# Shaping a minibinder for a gluconate 2-dehydrogenase subunit 3 family protein

The target is a gluconate 2-dehydrogenase subunit 3 family protein from Gammaproteobacteria, possibly a single domain of it. Its binding site is mostly helical, with flanking loops, and mixes nonpolar patches with charged side chains.

Target sequence: MGDDVISSDRGLAGVERELLRSFAGAVIPASTEYAVPGADDEAIAADIVEGAAGSAAEVAASLAALDALSKDSRGAGFVALDTAGRLAVAETFRSAHRELAAPLVALVAQCYYRDERVMASLGMEPRPPYPDGFEVEQGDWSLLDPVRRRERMYR

Starting binder, 63 residues: SEKEKRLKEVYREFIKEFIDNPEINIKEFAKKHGVDVEDFKKFLKKMLGKSILLFDFLEQLLQ

The binder's first helix lies against the target's Tyr113 and the region around Met124, while its fourth helix reaches toward the target's Val27, Arg94 and Val105. All structures and binding effects here come from computation and await experimental testing. Each step mutates the best binder so far, called the reference.

## 1. Positions 48 and 53

Tyrosine goes in place of Leu48, which grazes the target's Tyr113, and threonine in place of Leu53, which rests on the target's Ala26, Val27, Ala90, Glu91 and Arg94. The computed result is weaker binding, so the reference stands. No reliable pose emerges. Threonine may be too small and polar for this patch, but either mutation could be responsible.

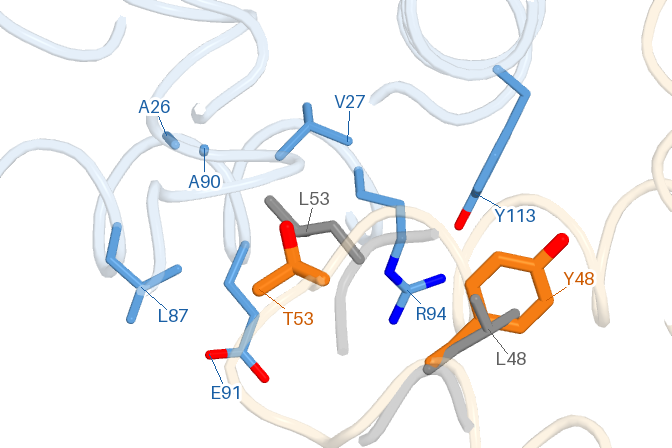
Tyr48 and Thr53, overlaid on the earlier pose near the target's Val27, Ala90 and Tyr113, with old side chains gray, new ones orange and target residues blue. Only one of the repeated predictions is pictured each time, with dashes for its possible hydrogen bonds; the text goes by what most predictions agree on, which may be fewer bonds.

## 2. Position 50

Glutamate is tried in place of Lys50, a loop residue that brushes the target's Pro29 and Ser31. The predicted outcome is a wash, and lysine stays. Glutamate only skims the same target loop, which probably explains why reversing the charge matters little.

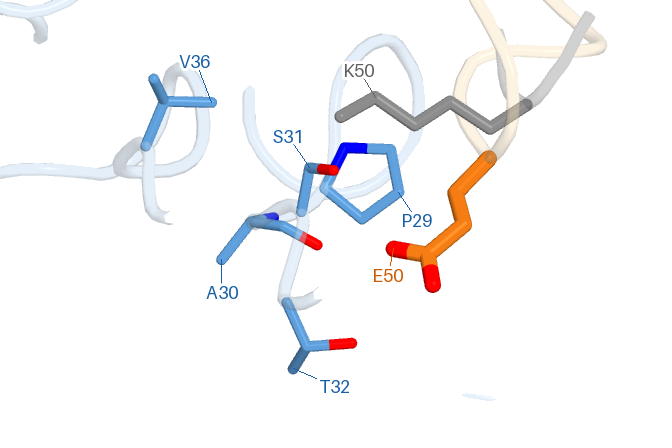
Glutamate in place of Lys50, with the target's Pro29 through Thr32.

## 3. Position 53

Isoleucine goes in place of Leu53, on the target patch around Val27 and Ala90. This binder should bind more avidly and becomes the reference. Isoleucine keeps leucine's contacts and adds the target's Leu87, although binder Ser51 loses its hydrogen bond to the target's Val27 backbone. Branching nearer the main chain seems to fit this patch better.

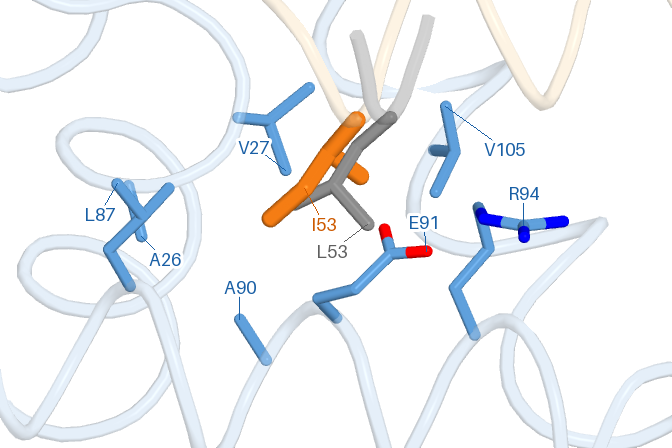
Isoleucine in place of Leu53, with the target's Val27, Leu87 and Ala90.

## 4. Position 11

Lysine is tried in place of Tyr11, which leans on the target's Leu122. The expectation is that this greatly weakens binding, so tyrosine stays. The variant cannot be placed with confidence. A flexible, charged chain is plausibly a poor substitute for a ring against leucine.

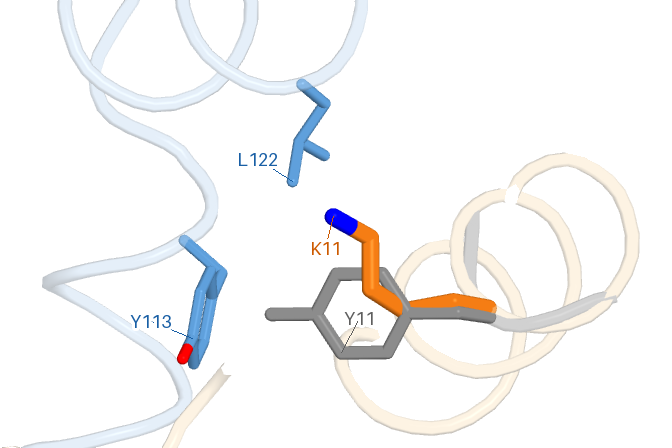
Lysine in place of Tyr11, overlaid on the earlier pose near the target's Tyr113 and Leu122.

## 5. Positions 16 and 58

Arginine goes in place of Lys16 and phenylalanine in place of Leu58; neither old residue has a steady target contact in the reference. Computed binding is tighter, and both are carried forward. Arg16 lies on the target's Met124 and Phe58 on its Tyr113, while a few contacts shift elsewhere. The larger side chains probably bridge gaps, though their contributions cannot be separated.

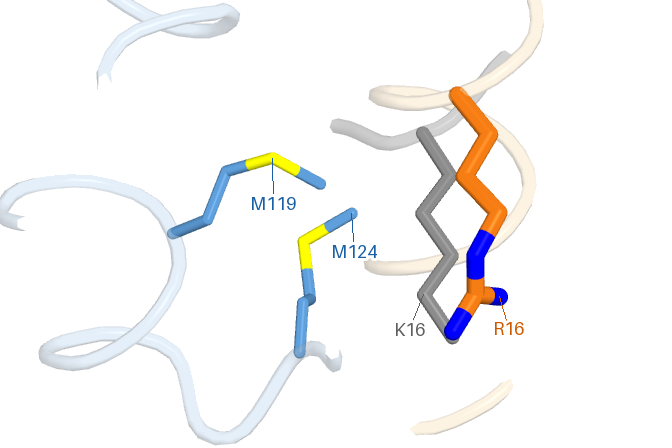
Arginine in place of Lys16, with the target's Met119 and Met124.

## 6. Position 22

Glutamine is tried in place of Pro22, a loop residue resting on the target's Gln110. The predicted outcome is a large loss, and proline stays. Glutamine keeps the contact and even adds a hydrogen bond to that residue, so contacts do not explain the result. Proline's ring may hold the binder's loop in shape.

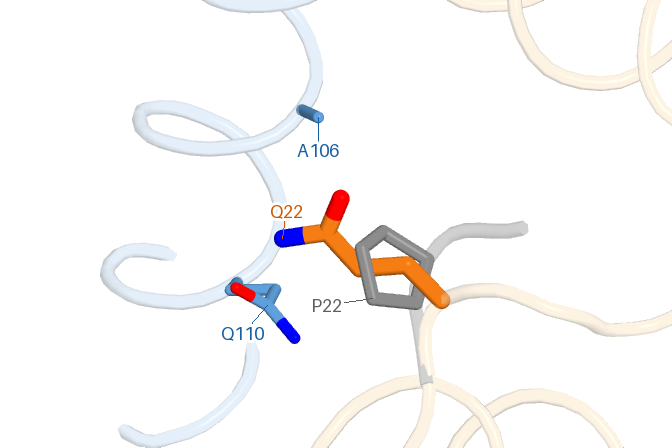
Glutamine in place of Pro22, with the target's Ala106 and Gln110.

## 7. Position 12

Tyrosine goes in place of Arg12, which hydrogen-bonds to the target's Leu122 backbone and lies along its Gly123 and Met124. This binder should bind far less avidly and is dropped. Tyrosine preserves the packing but loses the hydrogen bond, suggesting that arginine's long reach to the backbone matters.

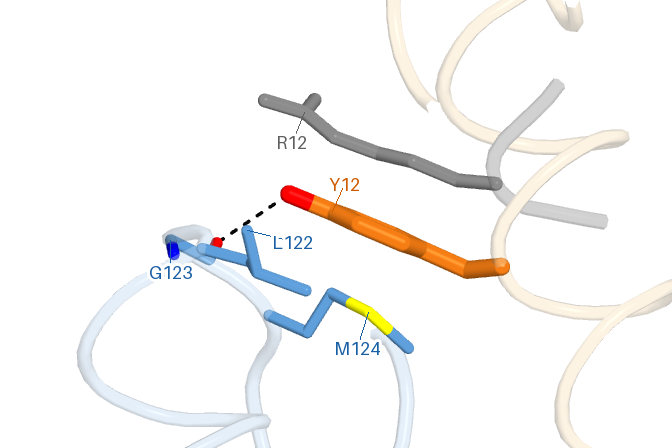
Tyrosine in place of Arg12, with the target's Leu122, Gly123 and Met124.

## 8. Positions 19 and 54

Threonine goes in place of Ile19, which packs against the target's Tyr113 and Arg114 and makes a backbone hydrogen bond to its Gln110. Methionine replaces Leu54, which touches the target's Ile28 and Tyr113. The pair is expected to weaken binding greatly and is discarded. Thr19 keeps its partners and adds a backbone hydrogen bond to the target's Arg114, but Met54 and binder Phe58 both lose the target's Tyr113. Uncovering that ring may be the cost.

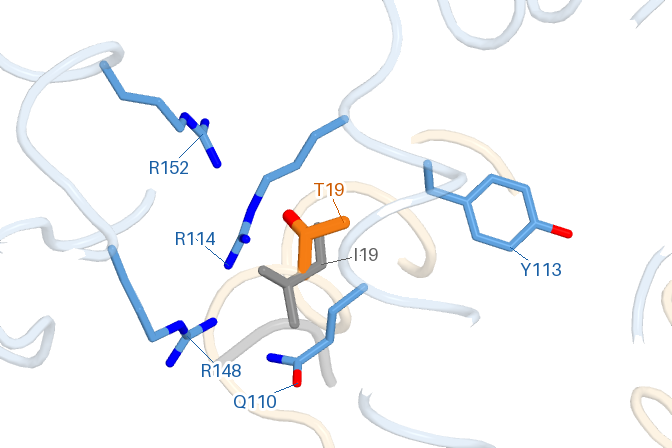
Threonine in place of Ile19, with the target's Gln110, Tyr113 and Arg114.

## 9. Position 12

Isoleucine is tried in place of Arg12, the hydrogen-bond donor to the target's Leu122 backbone. Computed binding is weaker, so arginine stays. Isoleucine touches only the target's Met124, and binder Asp56 now sits near the target's like-charged Glu91. The missing hydrogen bond is again a likely cause, though contacts do not explain why tyrosine fares worse.

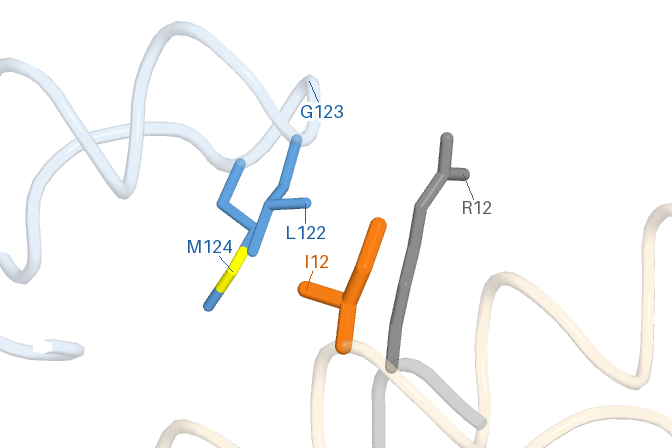
Isoleucine in place of Arg12, with the target's Leu122, Gly123 and Met124.

## 10. Positions 12, 50 and 53

Lysine goes in place of Arg12, at the target's Leu122 backbone; glutamate in place of Lys50, now salt-bridged to the target's Glu33; and leucine in place of Ile53, on the target's Val27 patch. The predicted outcome is a loss, and none is kept. Lys12 bonds to the target's Gly123 backbone instead, Glu50 has no steady partner, and Leu53 keeps isoleucine's contacts. Each could contribute, the last because it reverses step 3.

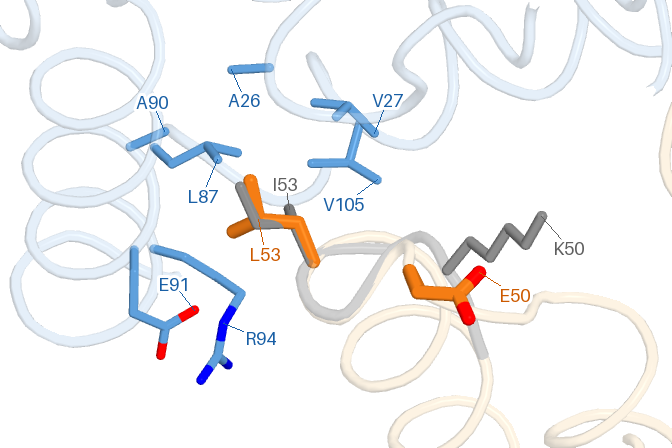
Leucine in place of Ile53 and glutamate in place of Lys50, with the target's Val27, Ala90 and Arg94.

## 11. Positions 22 and 58

Aspartate goes in place of Pro22, which meets the target's Gln110, and isoleucine in place of Phe58, which meets its Tyr113. This binder should bind far less avidly, so the reference stands. Asp22 shifts to the target's Ala106, and Ile58 loses steady contact. New polar links, including a salt bridge from binder Asp20 to the target's Arg114, apparently cannot make up for removing the two rings.

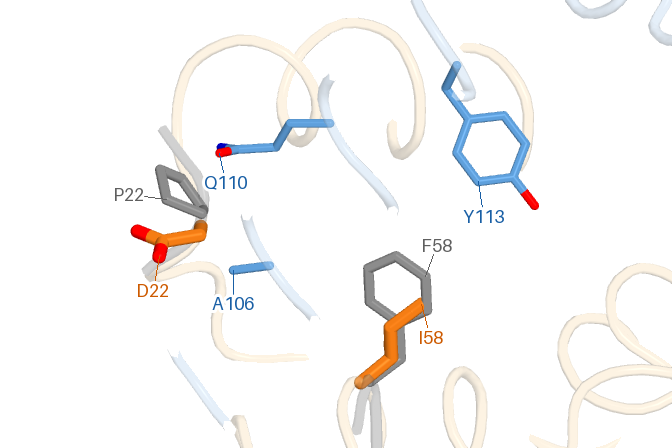
Aspartate in place of Pro22 and isoleucine in place of Phe58, with the target's Ala106, Gln110 and Tyr113.

## 12. Positions 52 and 57

Methionine goes in place of Ile52, which grazes the target's Glu91, and tyrosine in place of Phe57, which covers its Ala102, Val105 and Ala106. The pair is expected to leave binding about unchanged and is not adopted. Contacts stay the same, suggesting that either aromatic ring can cover this patch.

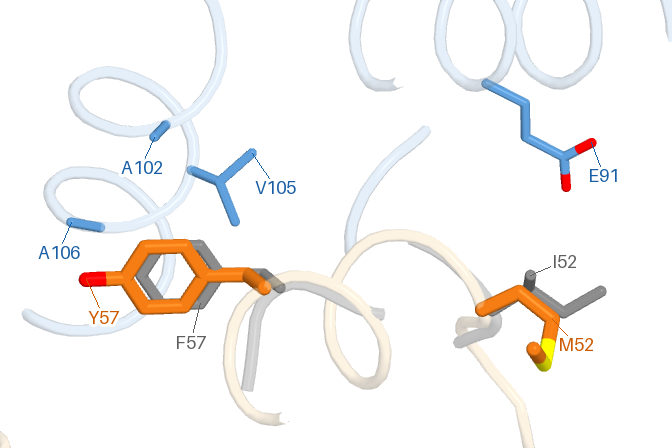
Tyrosine in place of Phe57 and methionine in place of Ile52, with the target's Glu91, Ala102, Val105 and Ala106.

## 13. Position 60

Aspartate is tried in place of Gln60, which lightly touches the target's Arg94, Arg98 and Ala102. Computed binding is tighter, making this the reference. Asp60 forms salt bridges with both arginines, and binder Asp56 also pairs with the target's Arg98. Negative charge likely suits this positive corner better than a neutral amide does.

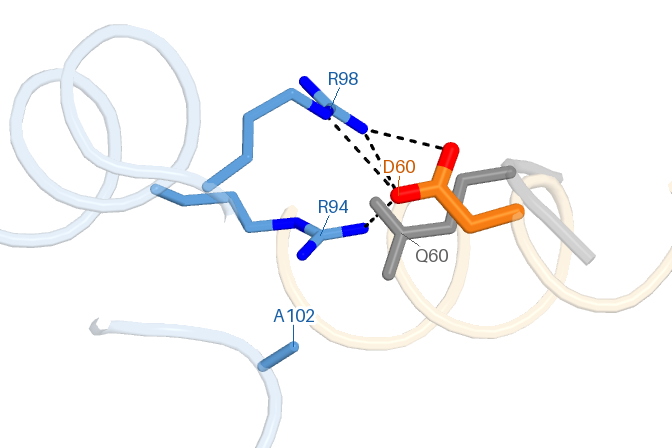
Aspartate in place of Gln60, with the target's Arg94, Arg98 and Ala102.

## 14. Positions 13, 51 and 52

Lysine goes in place of Glu13, which has no steady target contact; alanine in place of Ser51, again hydrogen-bonded to the target's Val27 backbone; and lysine in place of Ile52, beside the target's Glu91. The predicted outcome is a gain, and all three are kept. The new side chains make slight contact at most. Elsewhere, binder Tyr11 gains a hydrogen bond to the target's Tyr113, Ile53 trades the target's Arg94 for its Leu87, and Asp56 loses its polar links to that arginine. A small repositioning may help, but no single mutation can be credited.

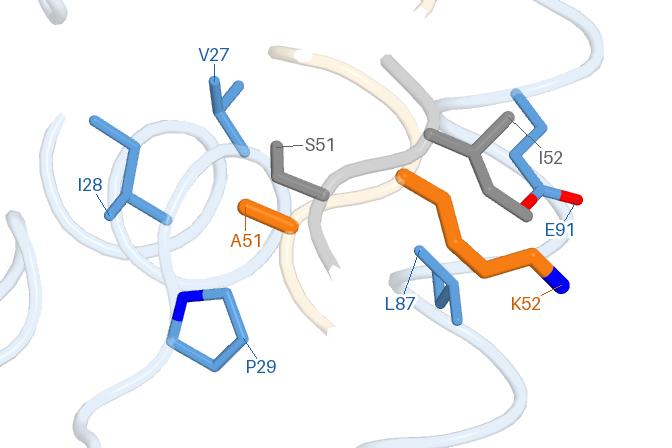
Alanine in place of Ser51 and lysine in place of Ile52, with the target's Val27, Pro29 and Glu91.

## 15. Positions 51 and 53

Phenylalanine goes in place of Ala51, which skims the target's Val27, Ile28 and Pro29, and methionine in place of Ile53, which touches its Val27, Leu87, Ala90 and Glu91. This binder should bind less avidly and is set aside. Phe51 settles on the target's Ile28 and Pro29, and Met53 exchanges the target's Leu87 for its Phe23. However, binder Tyr11 loses its hydrogen bond and Phe57 leaves the target's Ala102, so the added bulk may displace other contacts.

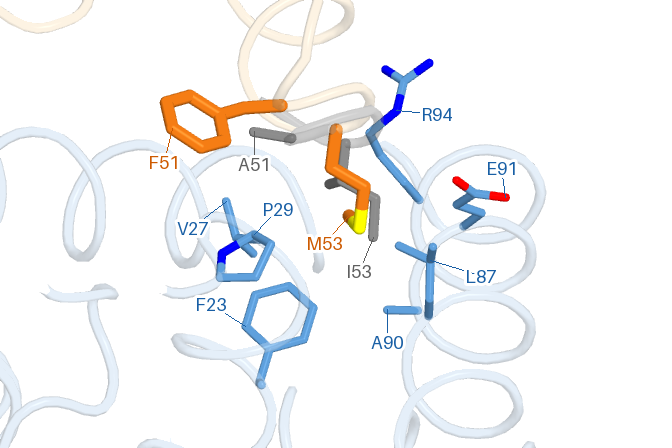
Methionine in place of Ile53 and phenylalanine in place of Ala51, with the target's Phe23, Val27, Pro29 and Leu87.

## 16. Positions 22 and 57

Glutamate goes in place of Pro22, against the target's Gln110, and serine in place of Phe57, on the patch around its Val105. The pair is expected to weaken binding greatly, and the reference stands. Glu22 has no steady partner, Ser57 makes only glancing contact, and binder Tyr11 and Phe58 lose their hold on the target's Tyr113. Losing proline and exposing the nonpolar patch may both contribute.

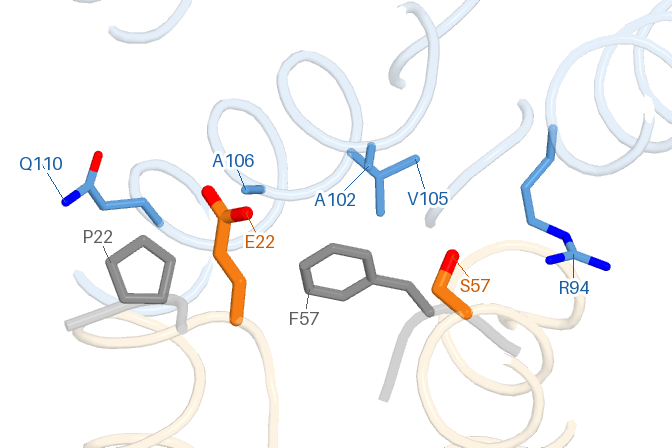
Serine in place of Phe57 and glutamate in place of Pro22, with the target's Ala102, Val105, Ala106 and Gln110.

## 17. Positions 18 and 48

Lysine goes in place of Phe18, which packs against the target's Ala109, Gln110 and Tyr113, and phenylalanine in place of Leu48, at the edge of that tyrosine. Computed binding is much weaker, and neither is kept. No dependable pose results. Burying a charge at position 18 could be costly, as could crowding at position 48, which also carries a ring in step 1.

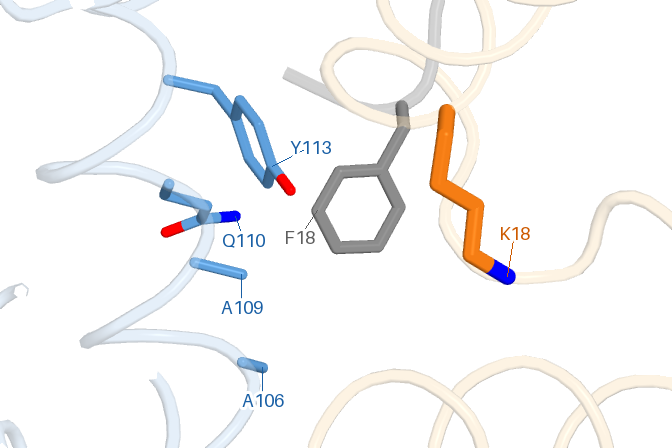
Lysine in place of Phe18, with the target's Ala109, Gln110 and Tyr113.

## What the target wants

The best design comes from step 14. It has a confidently modelled interface and is predicted to bind far better than the start, differing by Lys13, Arg16, Ala51, Lys52, Ile53, Phe58 and Asp60.

Final binder: SEKEKRLKEVYRKFIREFIDNPEINIKEFAKKHGVDVEDFKKFLKKMLGKAKILFDFFEDLLQ

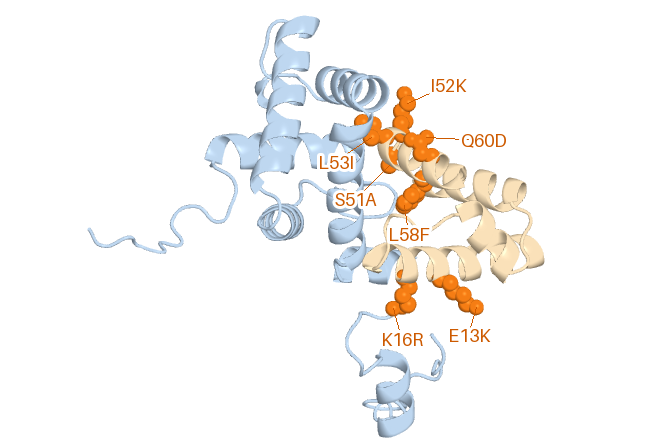
The final complex, with the target pale blue, the binder pale orange and side chains that differ from the start as orange spheres.

The predictions favor surrounding the target's Tyr113 with the binder's nonpolar Ile15, Phe18, Ile19, Leu54 and Phe58, with Tyr11 supplying a hydrogen bond. They favor isoleucine at binder position 53 for the target's Val27 and Leu87, and an aromatic ring at 57 over its Val105. The preferred polar partners are Arg12 for the target's Leu122 backbone and Asp60 for its Arg94 and Arg98, with Arg16 lying on its Met124.

The same predictions argue against replacing binder Arg12 or Pro22 and against lysine at position 11. From combined mutations, they more tentatively discourage small polar or charged residues at the nonpolar contacts, and extra bulk at positions 48 and 51.